Nanobody design against the gene 19 protein of a Mycobacterium phage

The surface this nanobody covers on its target, the gene 19 protein of a Mycobacterium phage, is mostly helical and takes in the N-terminal tail. It is rich in acidic side chains, with basic and hydrophobic ones among them. Every structure and binding outcome here is a computed prediction rather than a measurement.

Target: MAYATADDVVTLWAKEPEPEVMALIERRLEQVERMIRRRIPDLDARVSSDIFRADLIDIEADAVLRLVRNPEGYLSETDGAYTYQLQADLSQGKLVILDEEWTTLGVNRLSRMSTLVPNIVMPT

Starting nanobody: QVQLVESGGGLVQAGGSLRLSCAASGFPFEYYAMGWYRQAPGKQRELVAAIRRDGRANYADFVKGRFTISRGNAKNTVYLQMNSLSVEDTAVYYCATGLHYRYGRHATKYWGQGTQVTVSS

Structure prediction before any mutation:
Amino acid sequence: MAYATADDVVTLWAKEPEPEVMALIERRLEQVERMIRRRIPDLDARVSSDIFRADLIDIEADAVLRLVRNPEGYLSETDGAYTYQLQADLSQGKLVILDEEWTTLGVNRLSRMSTLVPNIVMPT
Amino acid sequence: QVQLVESGGGLVQAGGSLRLSCAASGFPFEYYAMGWYRQAPGKQRELVAAIRRDGRANYADFVKGRFTISRGNAKNTVYLQMNSLSVEDTAVYYCATGLHYRYGRHATKYWGQGTQVTVSS
Repeated sequence: MAYATADDVVTLWAKEPEPEVMALIERRLEQVERMIRRRIPDLDARVSSDIFRADLIDIEADAVLRLVRNPEGYLSETDGAYTYQLQADLSQGKLVILDEEWTTLGVNRLSRMSTLVPNIVMPT
Repeated sequence: QVQLVESGGGLVQAGGSLRLSCAASGFPFEYYAMGWYRQAPGKQRELVAAIRRDGRANYADFVKGRFTISRGNAKNTVYLQMNSLSVEDTAVYYCATGLHYRYGRHATKYWGQGTQVTVSS
């Protein structure tokens, strides 16, 4: 289970998506934290710092939110098309942790071939 | 001892305005997102607005431009300006931490006691 939760993501996003979308968010958050743990093996020790933990939760949540291509869409109770689009985005998108996010977590970026972040997607 | 104390609720006529405040203490406020939620009797609590530590805000769809969330990090306070109020906005309004404050792997969300907003027709 990741430090960021699906509730953290939807709170930052200010949306209340369907349970299927919430489950996908949880799955992608677990994937993000695995990417972080590969570069920060002492992660659990570092989260004793309130500032570090806040940064970590923001970074994990933002990484998953970047998968959503139209985050400003309306989640009306009857908009099945937008819910379907969200499921596709969250299932198919490529997770990226940005260079500045790694720096915030205290990880220096080595040469381009030594990272667990295969692609860098610029924020929209 | 995280504390969130809401104020500014009250009775207002439809079309009127109210400004809610939430004083926060006991955690490093400037590093956390904050949110406003509401709960009408017999209904589930629902998110109204959230504000990130850098001031970016997001709103539930029903807000439709009527409410504005803001924060004063120097005062450890988050605000909700509510305009064009209607009877459907009648609820208890709660301030909450938008990101969970976690010790280890425990997720903890902190809530205030709420402030009543009543909109009369």

Numbering runs sequentially along each chain, not by an antibody scheme. Each step alters the working design, the best nanobody so far, and is judged against it.

Step 1 is N58G+G98L. Binder Asn58, in CDR2, hydrogen-bonds to the backbone of target Leu12 and rests against target Trp13, while binder Gly98, in CDR3, has no steady partner. The predicted outcome is a wash, and the pair is dropped. The nanobody shifts, with the new glycine and leucine only grazing target Leu12 and Thr11, respectively.

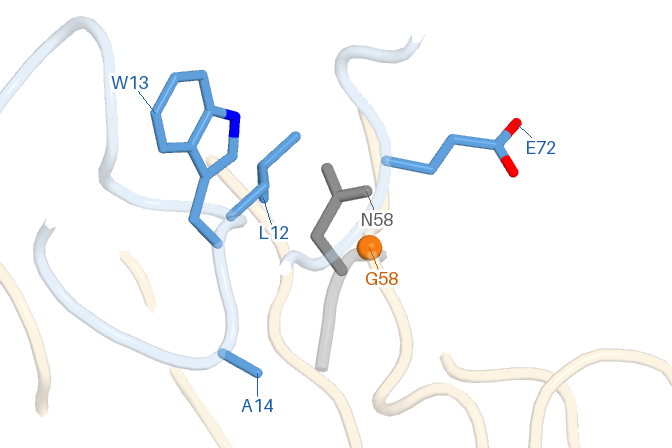
N58G beside target Leu12, Trp13 and Ala14, with the old side chain gray, the new orange and the target's residues blue. In every panel, a dashed line is a polar contact in that particular model; only those that persist from model to model count as bonds in the text.

Step 2 is H100N+K109R, in CDR3. The histidine brushes target Thr5, Asp8 and Ile57, and the lysine forms a salt bridge with target Asp7. Predicted affinity is about the same, so the starting design stays. In a shifted pose, the asparagine finds no steady contact and the arginine hydrogen-bonds to target Thr11, perhaps offsetting the lost salt bridge.

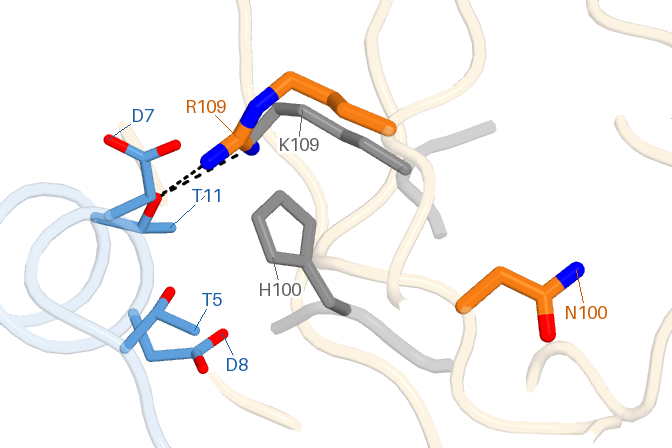
H100N+K109R with target Thr5, Asp7, Asp8 and Thr11.

Step 3, R52V, replaces a CDR2 arginine that lies against target Leu12 and pairs with target Asp62. For modelled binding it is very harmful, and it is discarded. No reliable pose emerges. Valine probably fails because it has neither the charge nor the reach to meet the aspartate.

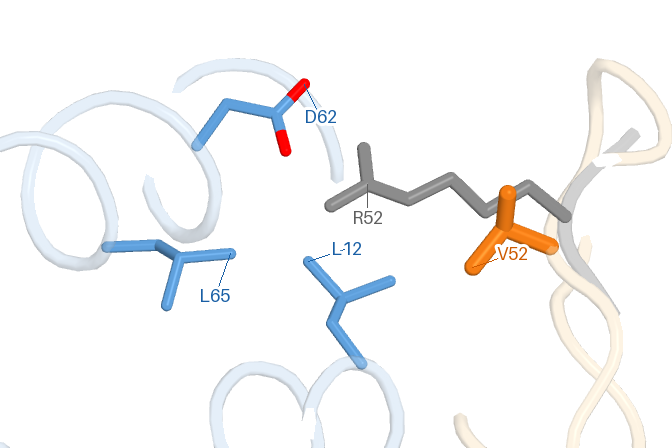
R52V with target Leu12, Asp62 and Leu65.

Step 4, N58R, replaces the asparagine beside target Leu12 and Trp13. The bottom line is far poorer predicted binding, so asparagine stays. The nanobody cannot be placed with confidence, which may mean that this spot has no room for a long, charged side chain.

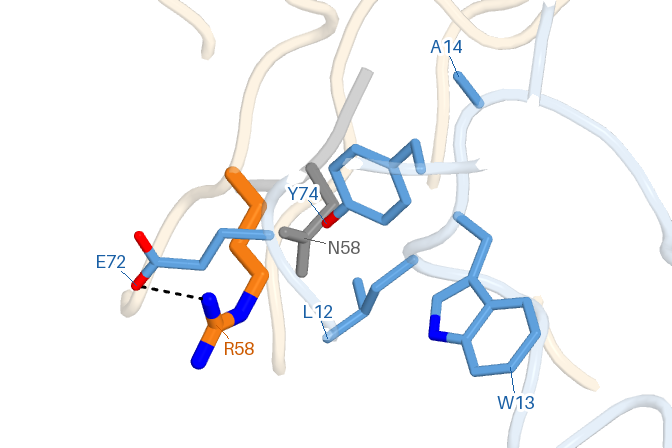
N58R with target Leu12, Trp13 and Ala14.

Step 5 is R53Y+R105V+K109L. Binder Arg53, in CDR2, pairs with target Asp55 and Asp58. Binder Arg105, in CDR3, lies on target Met1 and Tyr3 and pairs with target Glu33 and Asp44, and the lysine pairs with target Asp7. This variant is expected to bind far less tightly and is rejected. It has no dependable pose. Removing three positive charges from an acidic interface is the likely cause, though their shares cannot be separated.

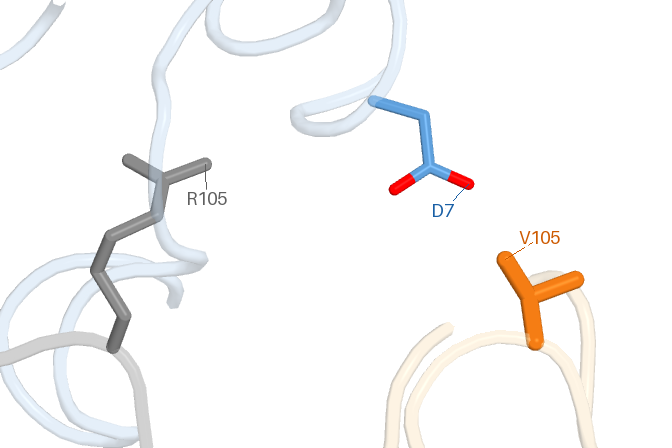
R105V with target Asp7, the old binder overlaid on the new pose.

Step 6 is G98A+R105H. The glycine is unengaged, while the arginine's salt bridges hold it near the like charge of target Arg37. The computed outcome is a draw, and neither change is kept. The alanine grazes target Asp8. The histidine retains a hydrogen bond to the backbone of target Met1, packs along the tail and hydrogen-bonds to target Arg37, plausibly making up for the salt bridges.

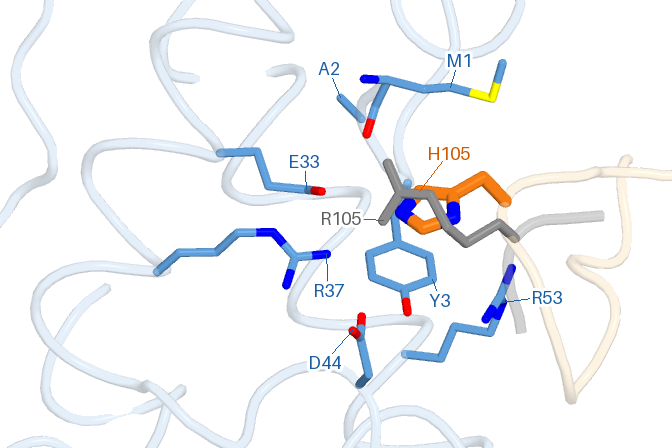
R105H with target Met1, Tyr3, Glu33, Arg37 and Asp44.

Step 7 is Y31L+G98N+R102P. The CDR1 tyrosine rests on target Ile51, the glycine has no partner, and the CDR3 arginine makes a backbone hydrogen bond to target Arg53. The prediction is a large gain of affinity, and this becomes the working design. The leucine meets target Asp50, the asparagine hydrogen-bonds to target Asp8, and the proline packs against target Arg53. A new polar anchor and a stiffer loop could both help.

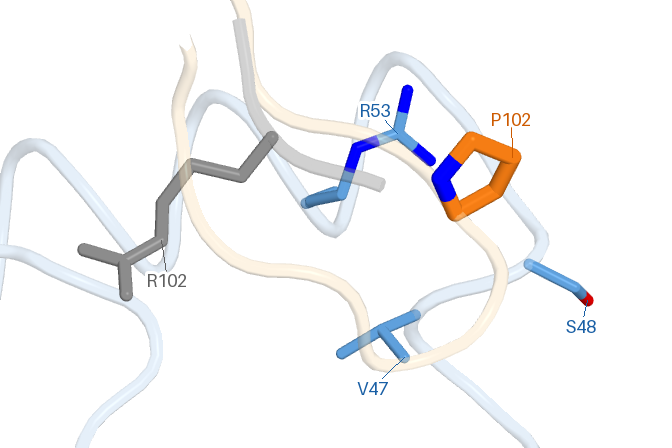
R102P with target Val47, Ser48 and Arg53, the old binder overlaid on the new pose.

Step 8, N58G+N98G+P102R, replaces the residues touching target Leu12, Asp8 and Arg53, respectively. It is harmful to predicted binding and is set aside. Both asparagine hydrogen bonds disappear, and the arginine only skims target Arg53. Since glycine at binder position 58 is tolerated in step 1, the CDR3 reversions are the likelier cause.

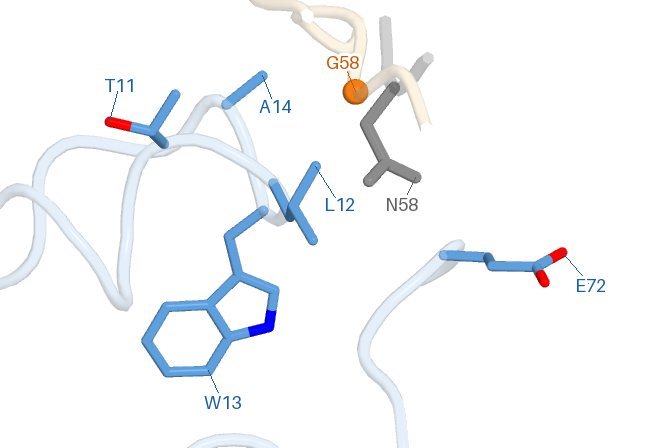
N58G with target Thr11, Leu12, Trp13 and Ala14.

Step 9 is P28T+L31Y+P102R. Binder Pro28 grazes target Asp50, binder Leu31 packs against it, and binder Pro102 lies on target Arg53. On balance, modelled binding is unaffected, and the working design stands. The threonine stays peripheral, the tyrosine covers target Asp50 and Ile51, and the arginine pairs with target Asp50. Undoing two of step 7's changes at no evident cost points to binder Asn98 as the important one, without isolating it.

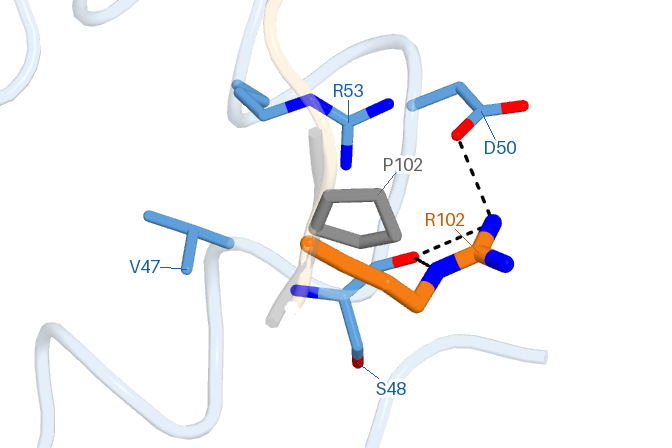
P102R with target Ser48, Asp50 and Arg53.

Step 10 is L99I+Y101K, in CDR3. The leucine has no steady contact, and the tyrosine just reaches target Arg53. The variant is predicted to bind slightly more tightly, and both changes carry forward. The new residues touch no more than the old, so their contacts do not explain the gain, although binder His100 now packs against target Arg53.

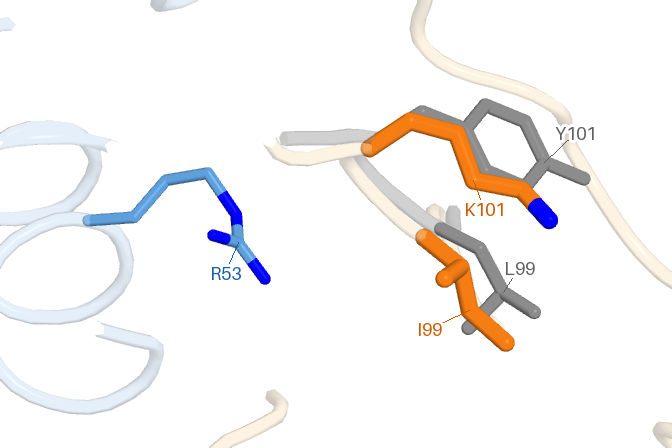
L99I+Y101K with target Arg53.

Step 11 is N58V. The asparagine bonds to the backbone of target Leu12 and now touches target Trp13 and Ala14. The computed outcome is a gain, and valine joins the working design. It packs against target Leu12 and Ala14, while binder Tyr37 gains a hydrogen bond to target Thr11. A compact hydrophobic group seems to suit this patch, where glycine offers little and arginine is probably too large.

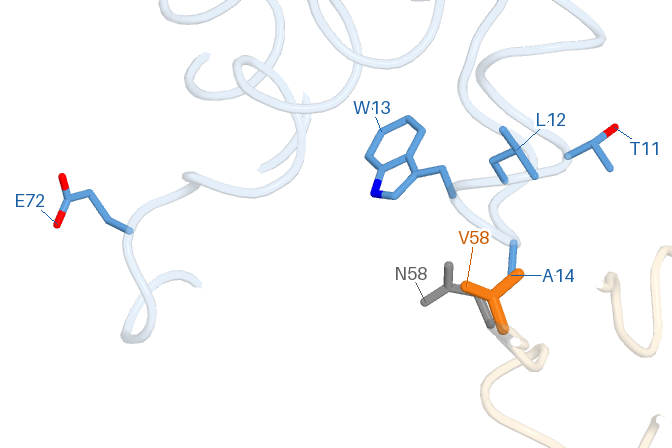
N58V with target Thr11, Leu12, Trp13 and Ala14.

Step 12 is L31N+R105W. The leucine covers target Asp50 and Ile51, and the arginine engages target Met1, Tyr3 and Glu33. The prediction is a slight loss of affinity, so neither is adopted. The asparagine makes only glancing contacts, and the tryptophan retains just the packing on target Met1. Thinner contact at either site could account for the loss.

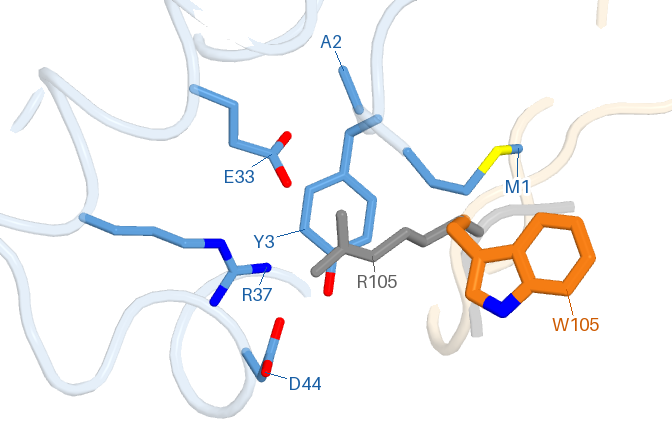
R105W with target Met1, Tyr3, Glu33 and Arg37.

Step 13 is R52L+V58G+K101E. The arginine spans target Leu12 and Asp62, the valine covers target Leu12 and Ala14, and the lysine brushes target Arg53. The set is very harmful to modelled binding and is dropped. The leucine still touches target Leu12 but cannot form the salt bridge, while glycine and glutamate make little contact. Together with step 3, this suggests that hydrophobic contact alone is insufficient at binder position 52, though losing the valine probably costs something too.

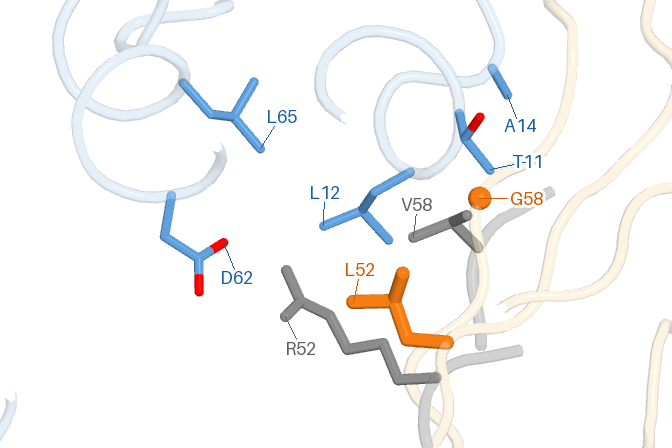
R52L+V58G with target Leu12, Ala14 and Asp62.

Step 14 is N98G+K101Y+P102R. The asparagine hydrogen-bonds to target Thr5 and Asp8, the lysine grazes target Arg53, and the proline packs against it. The upshot is far poorer predicted binding, and the working design is retained. No trustworthy pose shows why, but as in step 8, the loss of binder Asn98 is a reasonable suspect.

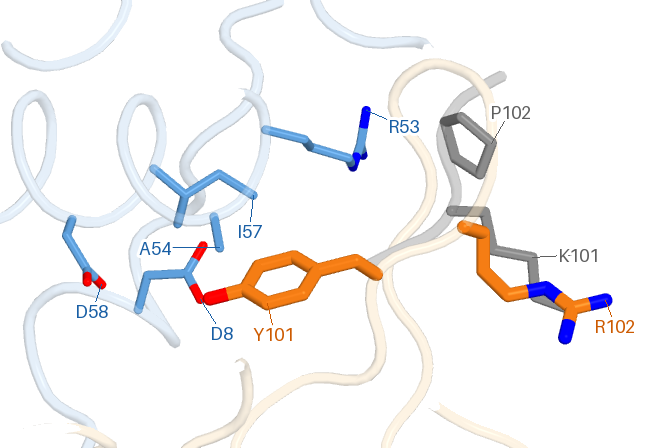
K101Y+P102R with target Asp8, Arg53 and Ile57, the old binder overlaid on the new pose.

Step 15 is V58N+G104E+H106G. The valine sits on target Leu12 and Ala14; in CDR3, the glycine skims target Tyr3 and the histidine has no steady partner. This variant is expected to bind slightly less tightly and is not kept. The asparagine recovers its bond to the backbone of target Leu12, and the other two residues make marginal contact. The result fits the preference for valine in step 11.

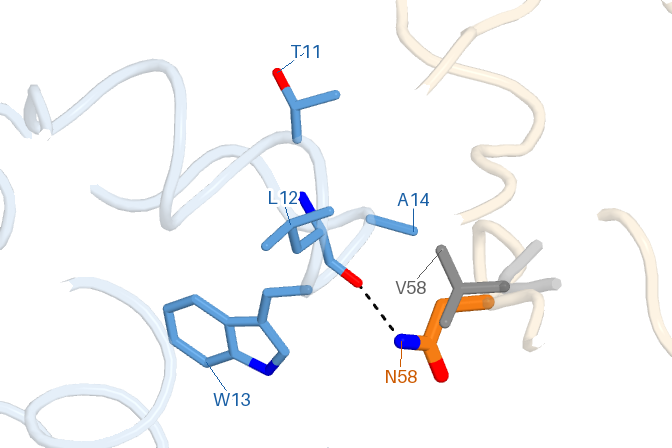
V58N with target Thr11, Leu12, Trp13 and Ala14.

Step 16 is K101D+P102R+H106G. Of the old residues, only the proline makes firm contact, with target Arg53. The predicted outcome is a wash, and nothing carries forward. The aspartate and glycine hardly touch the target, while the arginine forms a salt bridge with target Asp50 that may replace the proline's packing.

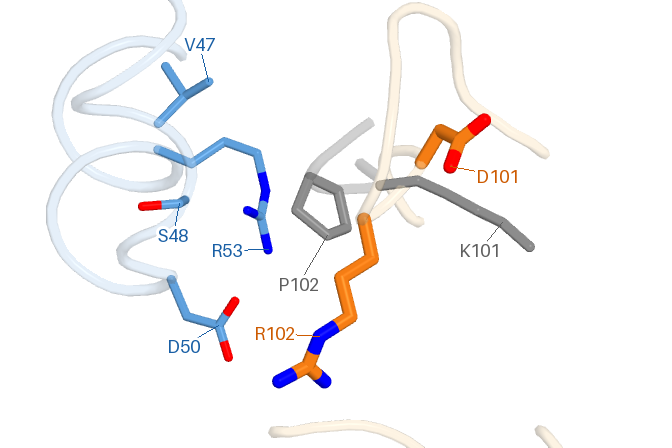
K101D+P102R with target Ser48, Asp50 and Arg53.

Step 17, K101P, replaces the lysine at the edge of target Arg53. Computed affinity is essentially unchanged, and lysine stays. Proline touches just as lightly, suggesting that this position contributes little directly.

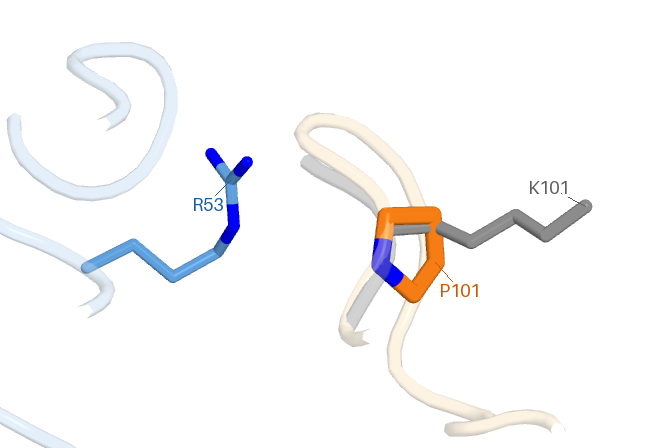
K101P with target Arg53.

The best design overall is that of step 11, carrying Y31L+N58V+G98N+L99I+Y101K+R102P. It has a confidently modelled interface and is predicted to bind far better than the starting nanobody.

Final nanobody: QVQLVESGGGLVQAGGSLRLSCAASGFPFELYAMGWYRQAPGKQRELVAAIRRDGRAVYADFVKGRFTISRGNAKNTVYLQMNSLSVEDTAVYYCATNIHKPYGRHATKYWGQGTQVTVSS

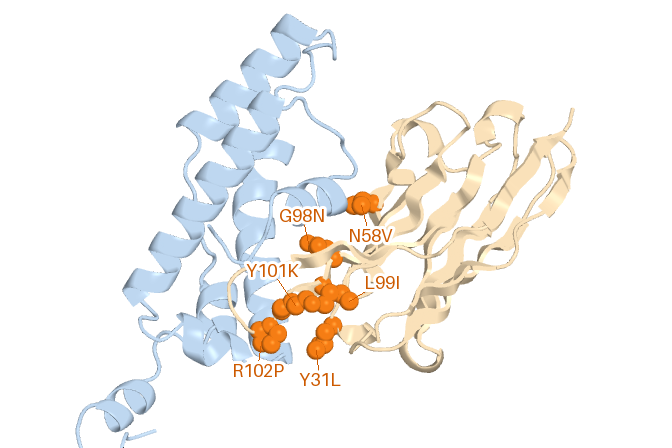
The final complex, with the target pale blue, the binder pale orange and side chains that differ from the start as orange spheres.

The predictions favor a binder that meets this target's acids with positive charge. The clearest case is binder Arg52 against target Asp62, accompanied by binder Arg53 against target Asp55 and Asp58, and binder Lys109 against target Asp7. They also favor a compact hydrophobic residue, valine, at binder position 58 against target Leu12 and Ala14. Asparagine at binder position 98 appears valuable for its hydrogen bonds to target Thr5 and Asp8, although that evidence comes from combined changes.

Elsewhere on the binder the predictions allow more freedom: arginine or histidine at 105 along the target's tail, leucine or tyrosine at 31, proline or arginine at 102 provided binder Asn98 is present, and quite varied residues at 101. They argue against an aliphatic residue at 52, arginine at 58, a return to glycine at 98, and removing the charges at 53, 105 and 109 together.